Interviewer: The target is acyl-coenzyme A thioesterase THEM4 from Selenomonadales: MCFACGKHNPIGLKLEFHEEQDTYRTTFTAGPEHQGYDGIVHGGIVSTLLDEVMARYLYAKGHNAVTARLDVRFKKPTPIGEPLFITGKITGQRGNMVELNGTIELADGTVTAQAKATVAVLED

The starting nanobody, numbered sequentially along its chain, is: QVQLVESGGGLVQAGGSLRLSCAASGRTSRKYAMGWFRQAPGKERESVAAIPYSGSSTHYADSVKGRFTISRDNSKNTVYLQMNSLKPEDTAVYYCAASSSVIARTESEFDYWGQGTQVTVSS

Designer: Every structure and every verdict on binding here is predicted rather than measured.

Interviewer: What happens with Ser57Tyr and Val102Gln in the binder?

Designer: The modelled interface deteriorates sharply. Ser57 in CDR2 originally hydrogen-bonds to target Glu19, while Val102 in CDR3 nestles against target Leu58, Lys61 and His63. Polar glutamine may suit that niche poorly, but the mutant has no reliable placement, and either mutation could be responsible.

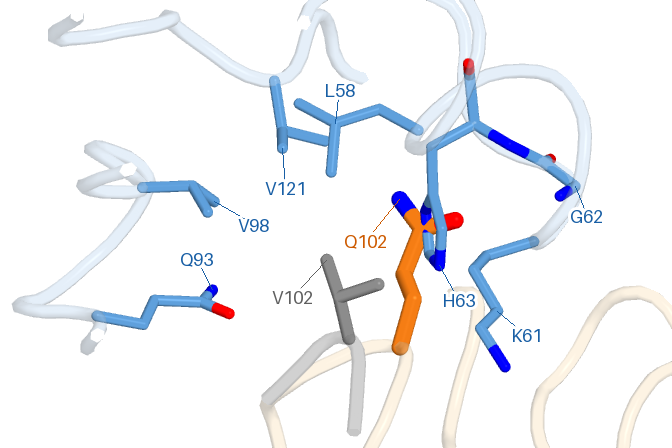
Val102Gln overlaid on the earlier pose near target Leu58, Lys61 and His63, with the old side chain gray, the new orange and target residues blue. Each close-up shows one of several predicted models, with close polar atoms joined by dashes; some don't hold up in repeat predictions, and the text doesn't count them.

Interviewer: And Tyr53Thr with Ser54Gly?

Designer: They cause a large deterioration, leaving the pose uncertain. In the starting CDR2, Tyr53 rests on target Gly62, and Ser54 hydrogen-bonds to the backbone of target Ala60 and Lys61. Removing the ring and the serine hydroxyl plausibly loosens that fit.

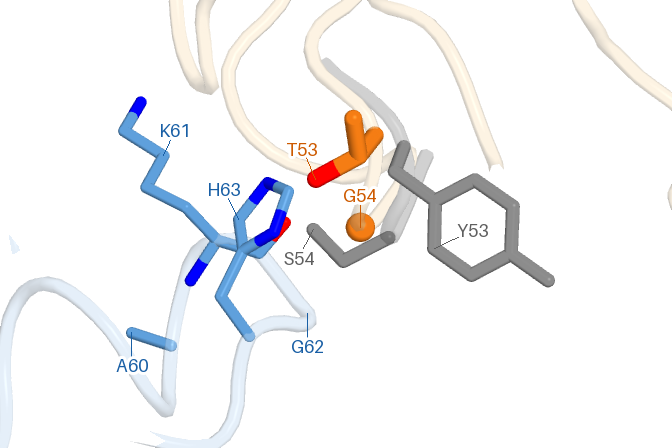
Tyr53Thr and Ser54Gly superimposed on the earlier pose beside target Ala60 through His63.

Interviewer: What about Lys31Leu in CDR1?

Designer: The modelled interface deteriorates badly, with no dependable pose. Lys31 forms a salt bridge with target Asp124, hydrogen-bonds to target Gly62's backbone and leans on target His63. Leucine offers neither the charge nor a side-chain donor.

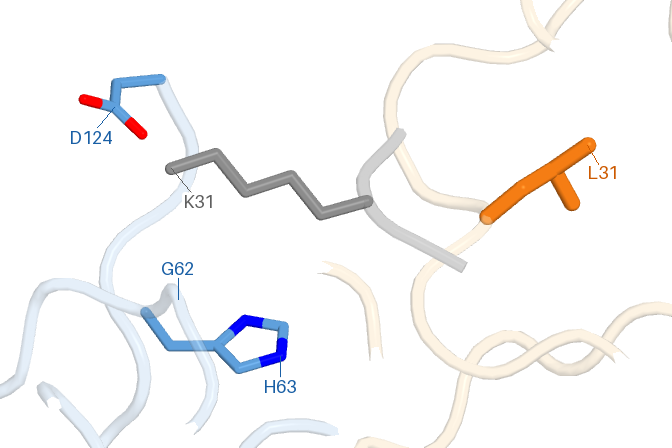
Lys31Leu on the earlier pose, with target Gly62, His63 and Asp124.

Interviewer: How does Ser101Phe fare with Val102Gln?

Designer: The deterioration is severe, and the binder's placement is unclear. Ser101 only grazes target Gln93, whereas Val102 is well embedded. Glutamine at 102 is again a suspect, though it never appears alone.

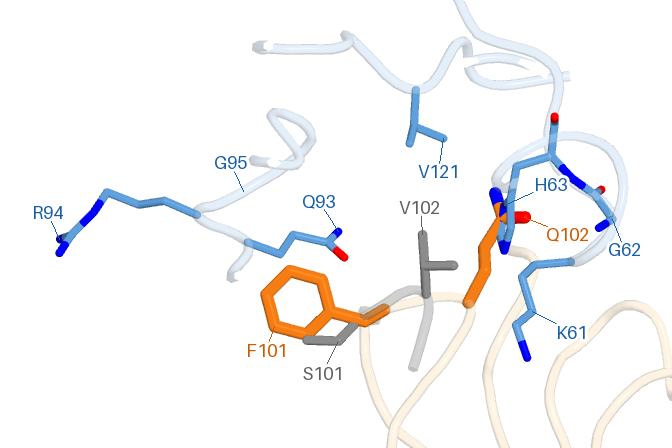
Ser101Phe and Val102Gln overlaid on the earlier pose near target Lys61, His63 and Gln93.

Interviewer: What does Lys31Arg do?

Designer: The modelled interface improves, making this mutant the incumbent, the design that further mutations build on. Arginine keeps the bonds to target Gly62 and Asp124, and lies against Asp124 instead of His63. Binder Arg30 also gains packing and a salt bridge with target Glu123. Arginine's longer reach and broad charged tip may span this acidic site more comfortably.

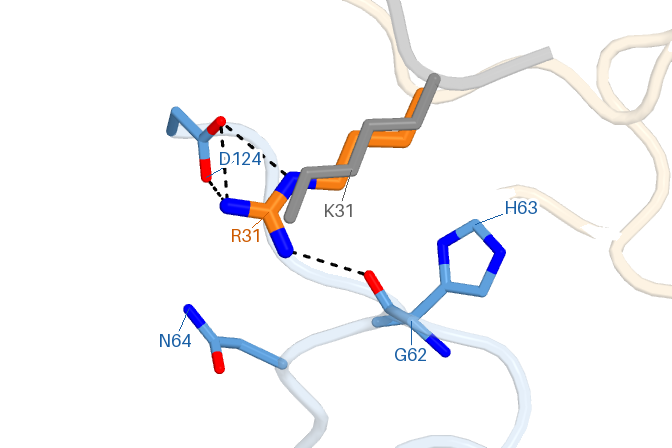
Lys31Arg beside target Gly62, His63 and Asp124.

Interviewer: And Tyr53Met with Ser57Val?

Designer: Against the new incumbent, the modelled interface deteriorates greatly, and no clear pose emerges. Methionine lacks the flat ring covering target Gly62, and valine lacks the hydroxyl suited to Ser57's hydrogen bonds with target Glu19 and Lys61. Either loss could matter.

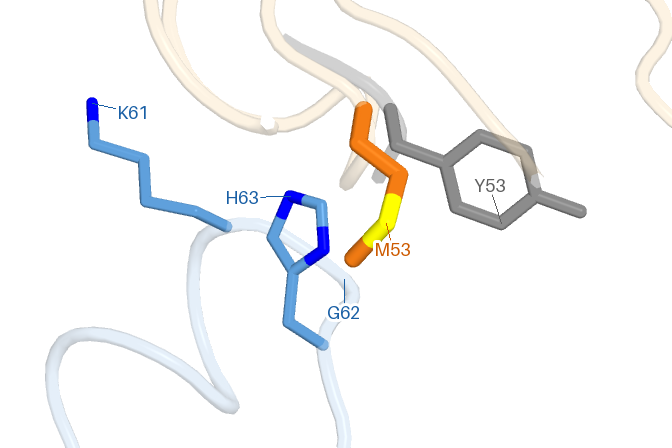
Tyr53Met set on the earlier pose near target Lys61, Gly62 and His63.

Interviewer: What follows from Arg31Met and Ser56Asn?

Designer: A steep deterioration, without a trustworthy pose. Methionine is long but cannot form a salt bridge with target Asp124. Asparagine may also disturb Ser56's hydrogen bond to the backbone of target Ala60.

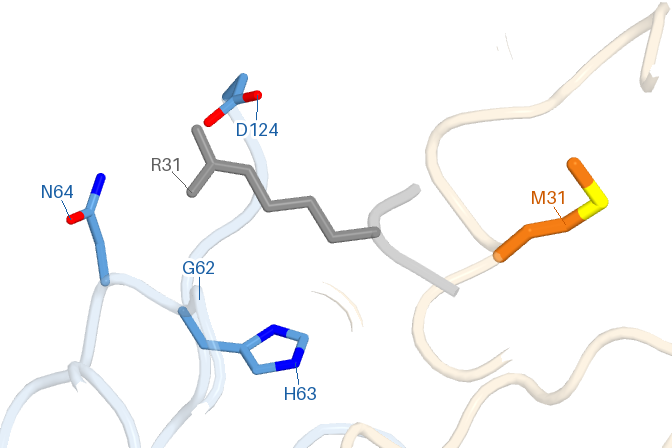
Arg31Met overlaid on the earlier pose beside target Gly62 and Asp124.

Interviewer: How about Arg31Tyr with Arg105Ser?

Designer: The modelled interface deteriorates heavily, and the docking becomes uncertain. Both mutations remove a positive charge paired with a target carboxylate: Asp124 for Arg31, and Asp22 for Arg105 in CDR3. Their effects cannot be separated.

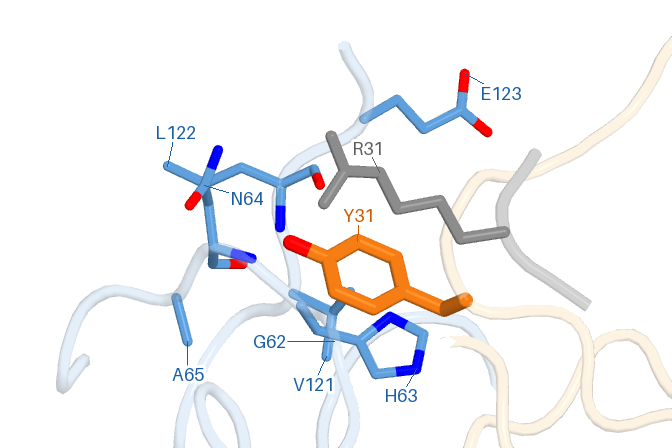
Arg31Tyr on the earlier pose, near target Gly62, His63 and Glu123.

Interviewer: And Ser54Pro with Val102Leu?

Designer: This pair brings a major deterioration and no reliable pose. Proline removes the serine's hydroxyl and backbone amide hydrogen beside target Ala60 and Lys61. Leucine stays hydrophobic but might crowd valine's niche at target Leu58.

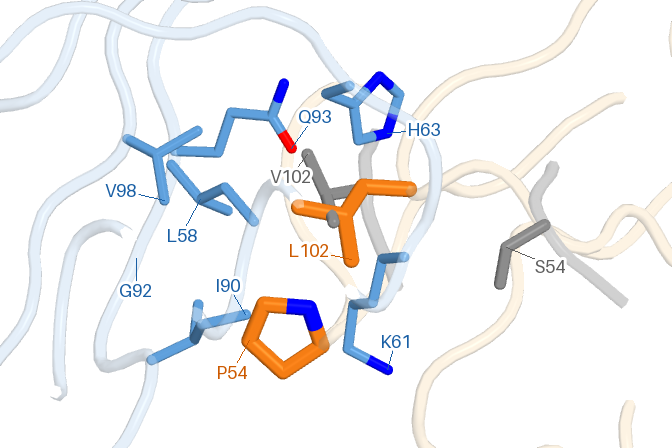
Ser54Pro and Val102Leu with target Leu58, Lys61, His63 and Gln93.

Interviewer: What does Ser54Thr do by itself?

Designer: The modelled interface deteriorates sharply. Threonine still hydrogen-bonds to target Ala60 and touches target Lys61 and now Gly62, but the backbone-to-backbone bond with Lys61 disappears. Binder Arg30 also stops resting against target Glu123. The added methyl may push the loop out of register.

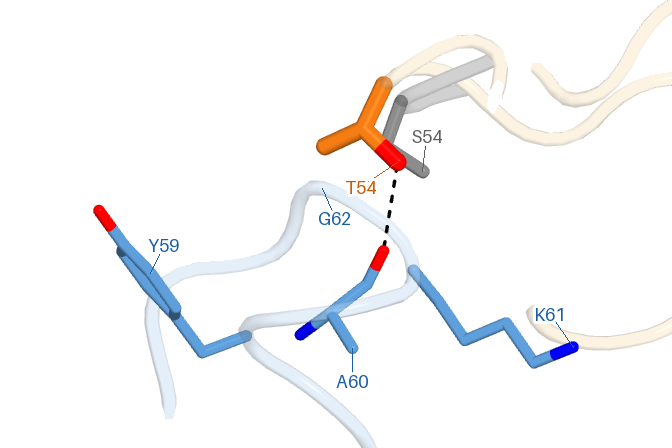
Ser54Thr beside target Ala60, Lys61 and Gly62.

Interviewer: And Ser100Lys in CDR3?

Designer: The modelled interface holds about level, so the incumbent stays. Ser100's backbone hydrogen bond to target Gln93 gives way to a glancing contact. Binder Arg30's packing with target Glu123 and binder Tyr53's backbone bond to target Lys61 also go, suggesting these contacts are dispensable.

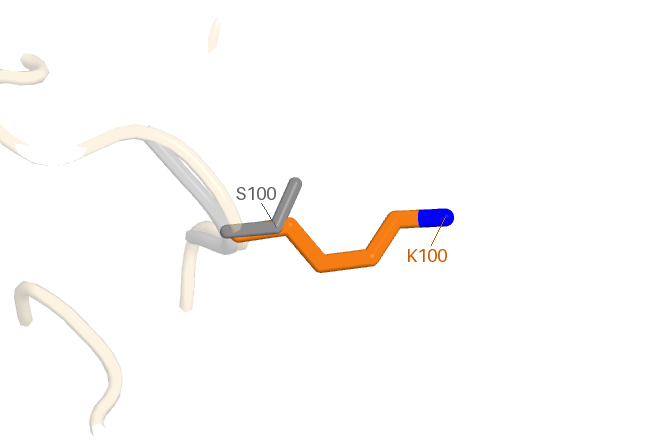
Ser100Lys, with no target residue near enough to draw.

Interviewer: What about Pro52Asp?

Designer: A large deterioration follows, with the pose unresolved. Pro52 sits against target Lys61. Aspartate might seem a natural partner for lysine, but proline's nonpolar ring and its restraint on CDR2 probably matter more.

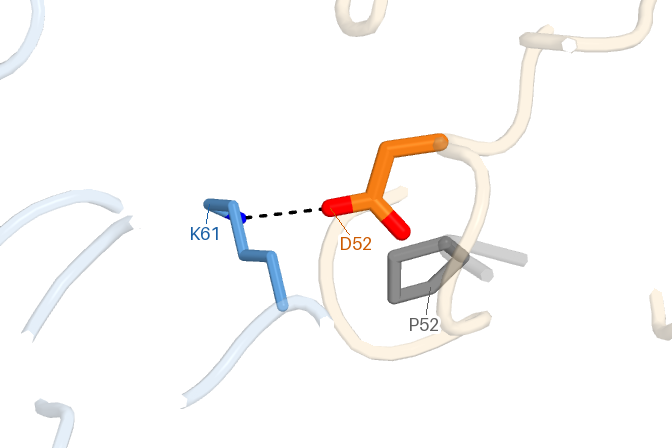
Pro52Asp next to target Lys61.

Interviewer: And Arg31Asp?

Designer: The modelled interface deteriorates severely, leaving no credible placement. A negative charge replaces the positive partner of target Asp124, presumably turning attraction into repulsion.

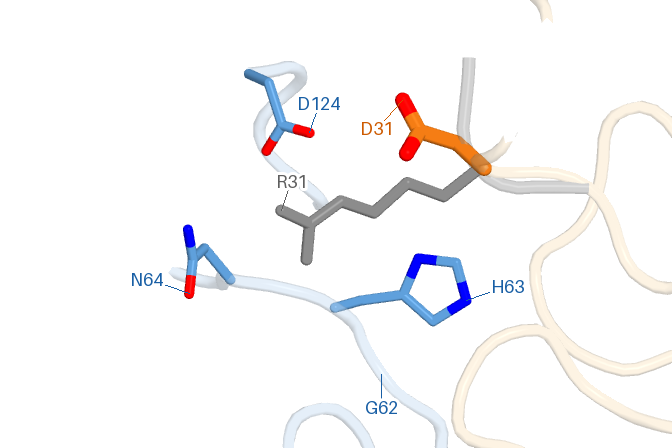
Arg31Asp superimposed on the earlier pose near target Gly62 and Asp124.

Interviewer: How do Ala33Tyr and Ser101Asn fare?

Designer: Together they improve the modelled interface, and this mutant becomes the incumbent. Asn101 settles against target Gln93, which serine only brushed, and binder Arg105 no longer sits close to the like charge of target Lys61. Position 33 in CDR1 makes no steady target contact either way. Tyrosine might act indirectly, so neither mutation earns sole credit.

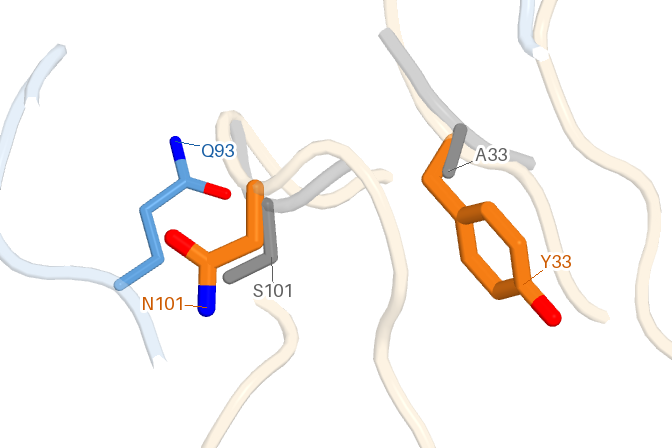
Ala33Tyr and Ser101Asn with target Gln93.

Interviewer: What happens with Arg31Lys and Asn101Leu?

Designer: The modelled interface deteriorates. Lysine keeps the bonds to target Gly62 and Asp124 and adds contact with target His63, while leucine still meets target Gln93. The contacts do not explain the decline.

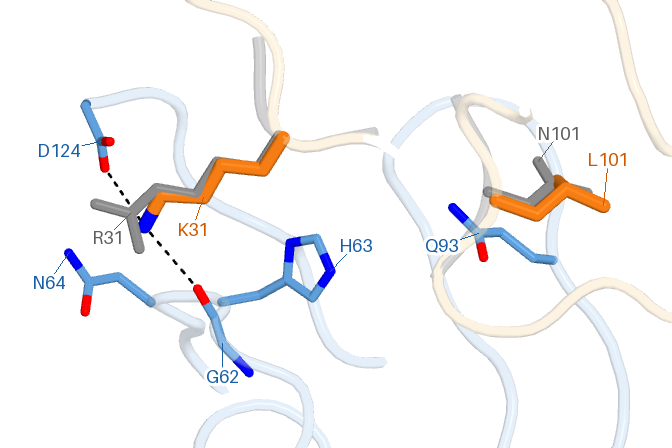
Arg31Lys and Asn101Leu with target Gly62, His63, Gln93 and Asp124.

Interviewer: And Tyr33Asp with Ser54Asn?

Designer: Here the deterioration is large, and the pose doubtful. Asparagine may fit poorly where serine meets the backbone of target Ala60 and Lys61. Tyr33 has no steady target contact to lose, though a new charge there could unsettle the loops.

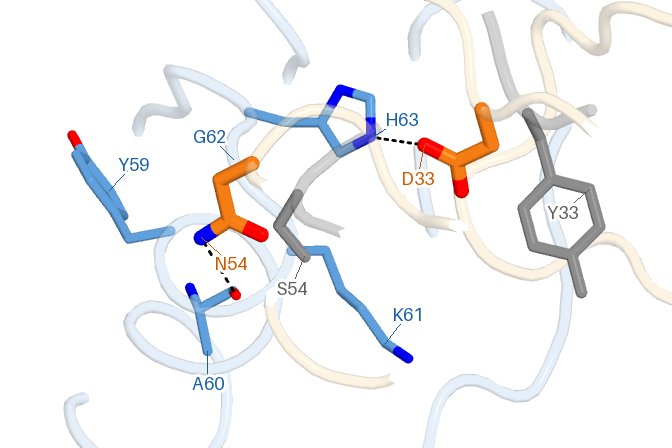
Tyr33Asp and Ser54Asn with target Tyr59 through His63.

Interviewer: What about Arg31Ala and Pro52Phe?

Designer: The modelled interface deteriorates drastically, with no convincing pose. Alanine gives up arginine's polar links to target Gly62 and Asp124, while phenylalanine puts a bulky ring where compact proline meets target Lys61.

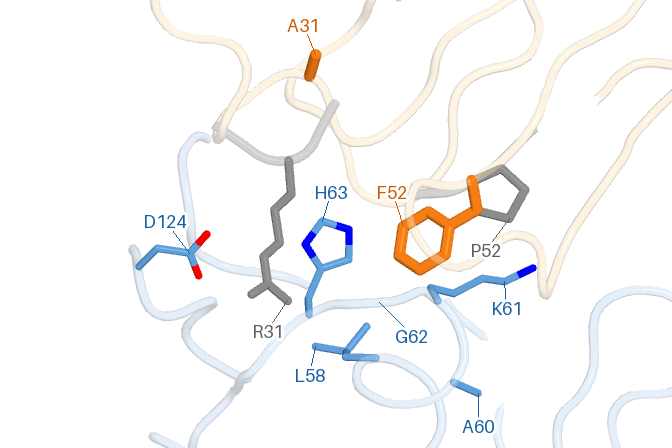
Arg31Ala and Pro52Phe overlaid on the earlier pose near target Lys61, Gly62 and Asp124.

Interviewer: And Ser54Lys with Ser56Leu?

Designer: The modelled interface deteriorates, so the incumbent stands. Both positions lose their hydrogen bonds to target Ala60, and target Lys61 loses its contact with binder Pro52 and its backbone bond with binder Tyr53. Other contacts may cushion this: Lys54 keeps its backbone bond to Lys61, binder Ser57 gains a hydrogen bond there, and Leu56's backbone bonds to target Glu19.

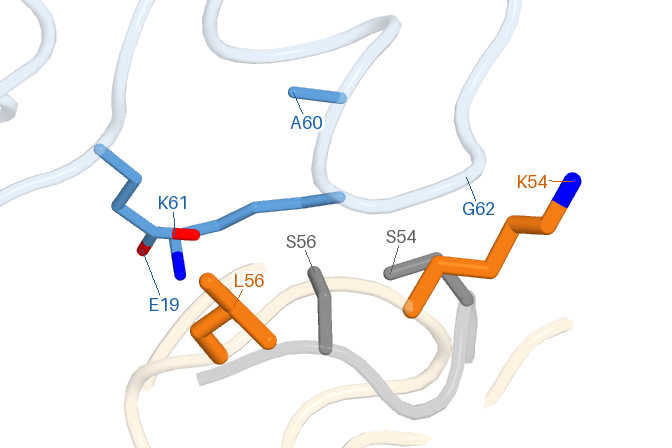
Ser54Lys and Ser56Leu beside target Glu19, Ala60 and Lys61.

Interviewer: Which design comes out best overall?

Designer: The one carrying Lys31Arg, Ala33Tyr and Ser101Asn. Its modelled interface improves greatly on the start and is predicted with moderate confidence. Its sequence is: QVQLVESGGGLVQAGGSLRLSCAASGRTSRRYYMGWFRQAPGKERESVAAIPYSGSSTHYADSVKGRFTISRDNSKNTVYLQMNSLKPEDTAVYYCAASSNVIARTESEFDYWGQGTQVTVSS

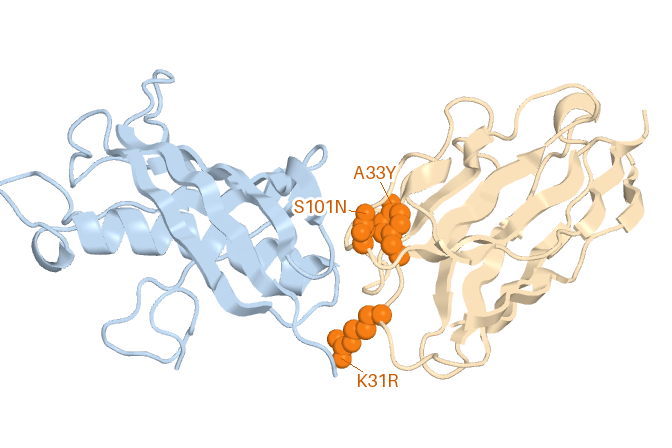
The whole complex, target pale blue and binder pale orange, with Lys31Arg, Ala33Tyr and Ser101Asn as orange spheres.

Interviewer: What does this target want from a binder?

Designer: The predictions favor a positive side chain at binder position 31, preferably arginine, linking target Gly62 and Asp124. In the best design, binder Arg27 and Arg105 also pair with target Glu123 and Asp22.

They favor a CDR2 fitted closely to target Ala60 through Gly62, with compact Pro52, aromatic Tyr53 and small hydroxyl-bearing serines at 54 and 56, while Ser57 reaches target Glu19. In CDR3, hydrophobic Val102 and Ile103 cover the patch around target Leu58, Lys61 and Ile90, and Asn101, favored together with Tyr33, meets target Gln93.

The clearest things to avoid are leucine or aspartate at 31, aspartate at 52, and even one extra methyl at 54. Position 100 tolerates lysine. Replacing 53, 56, 57, 102 or 105 also looks risky, though that evidence comes only from paired mutations.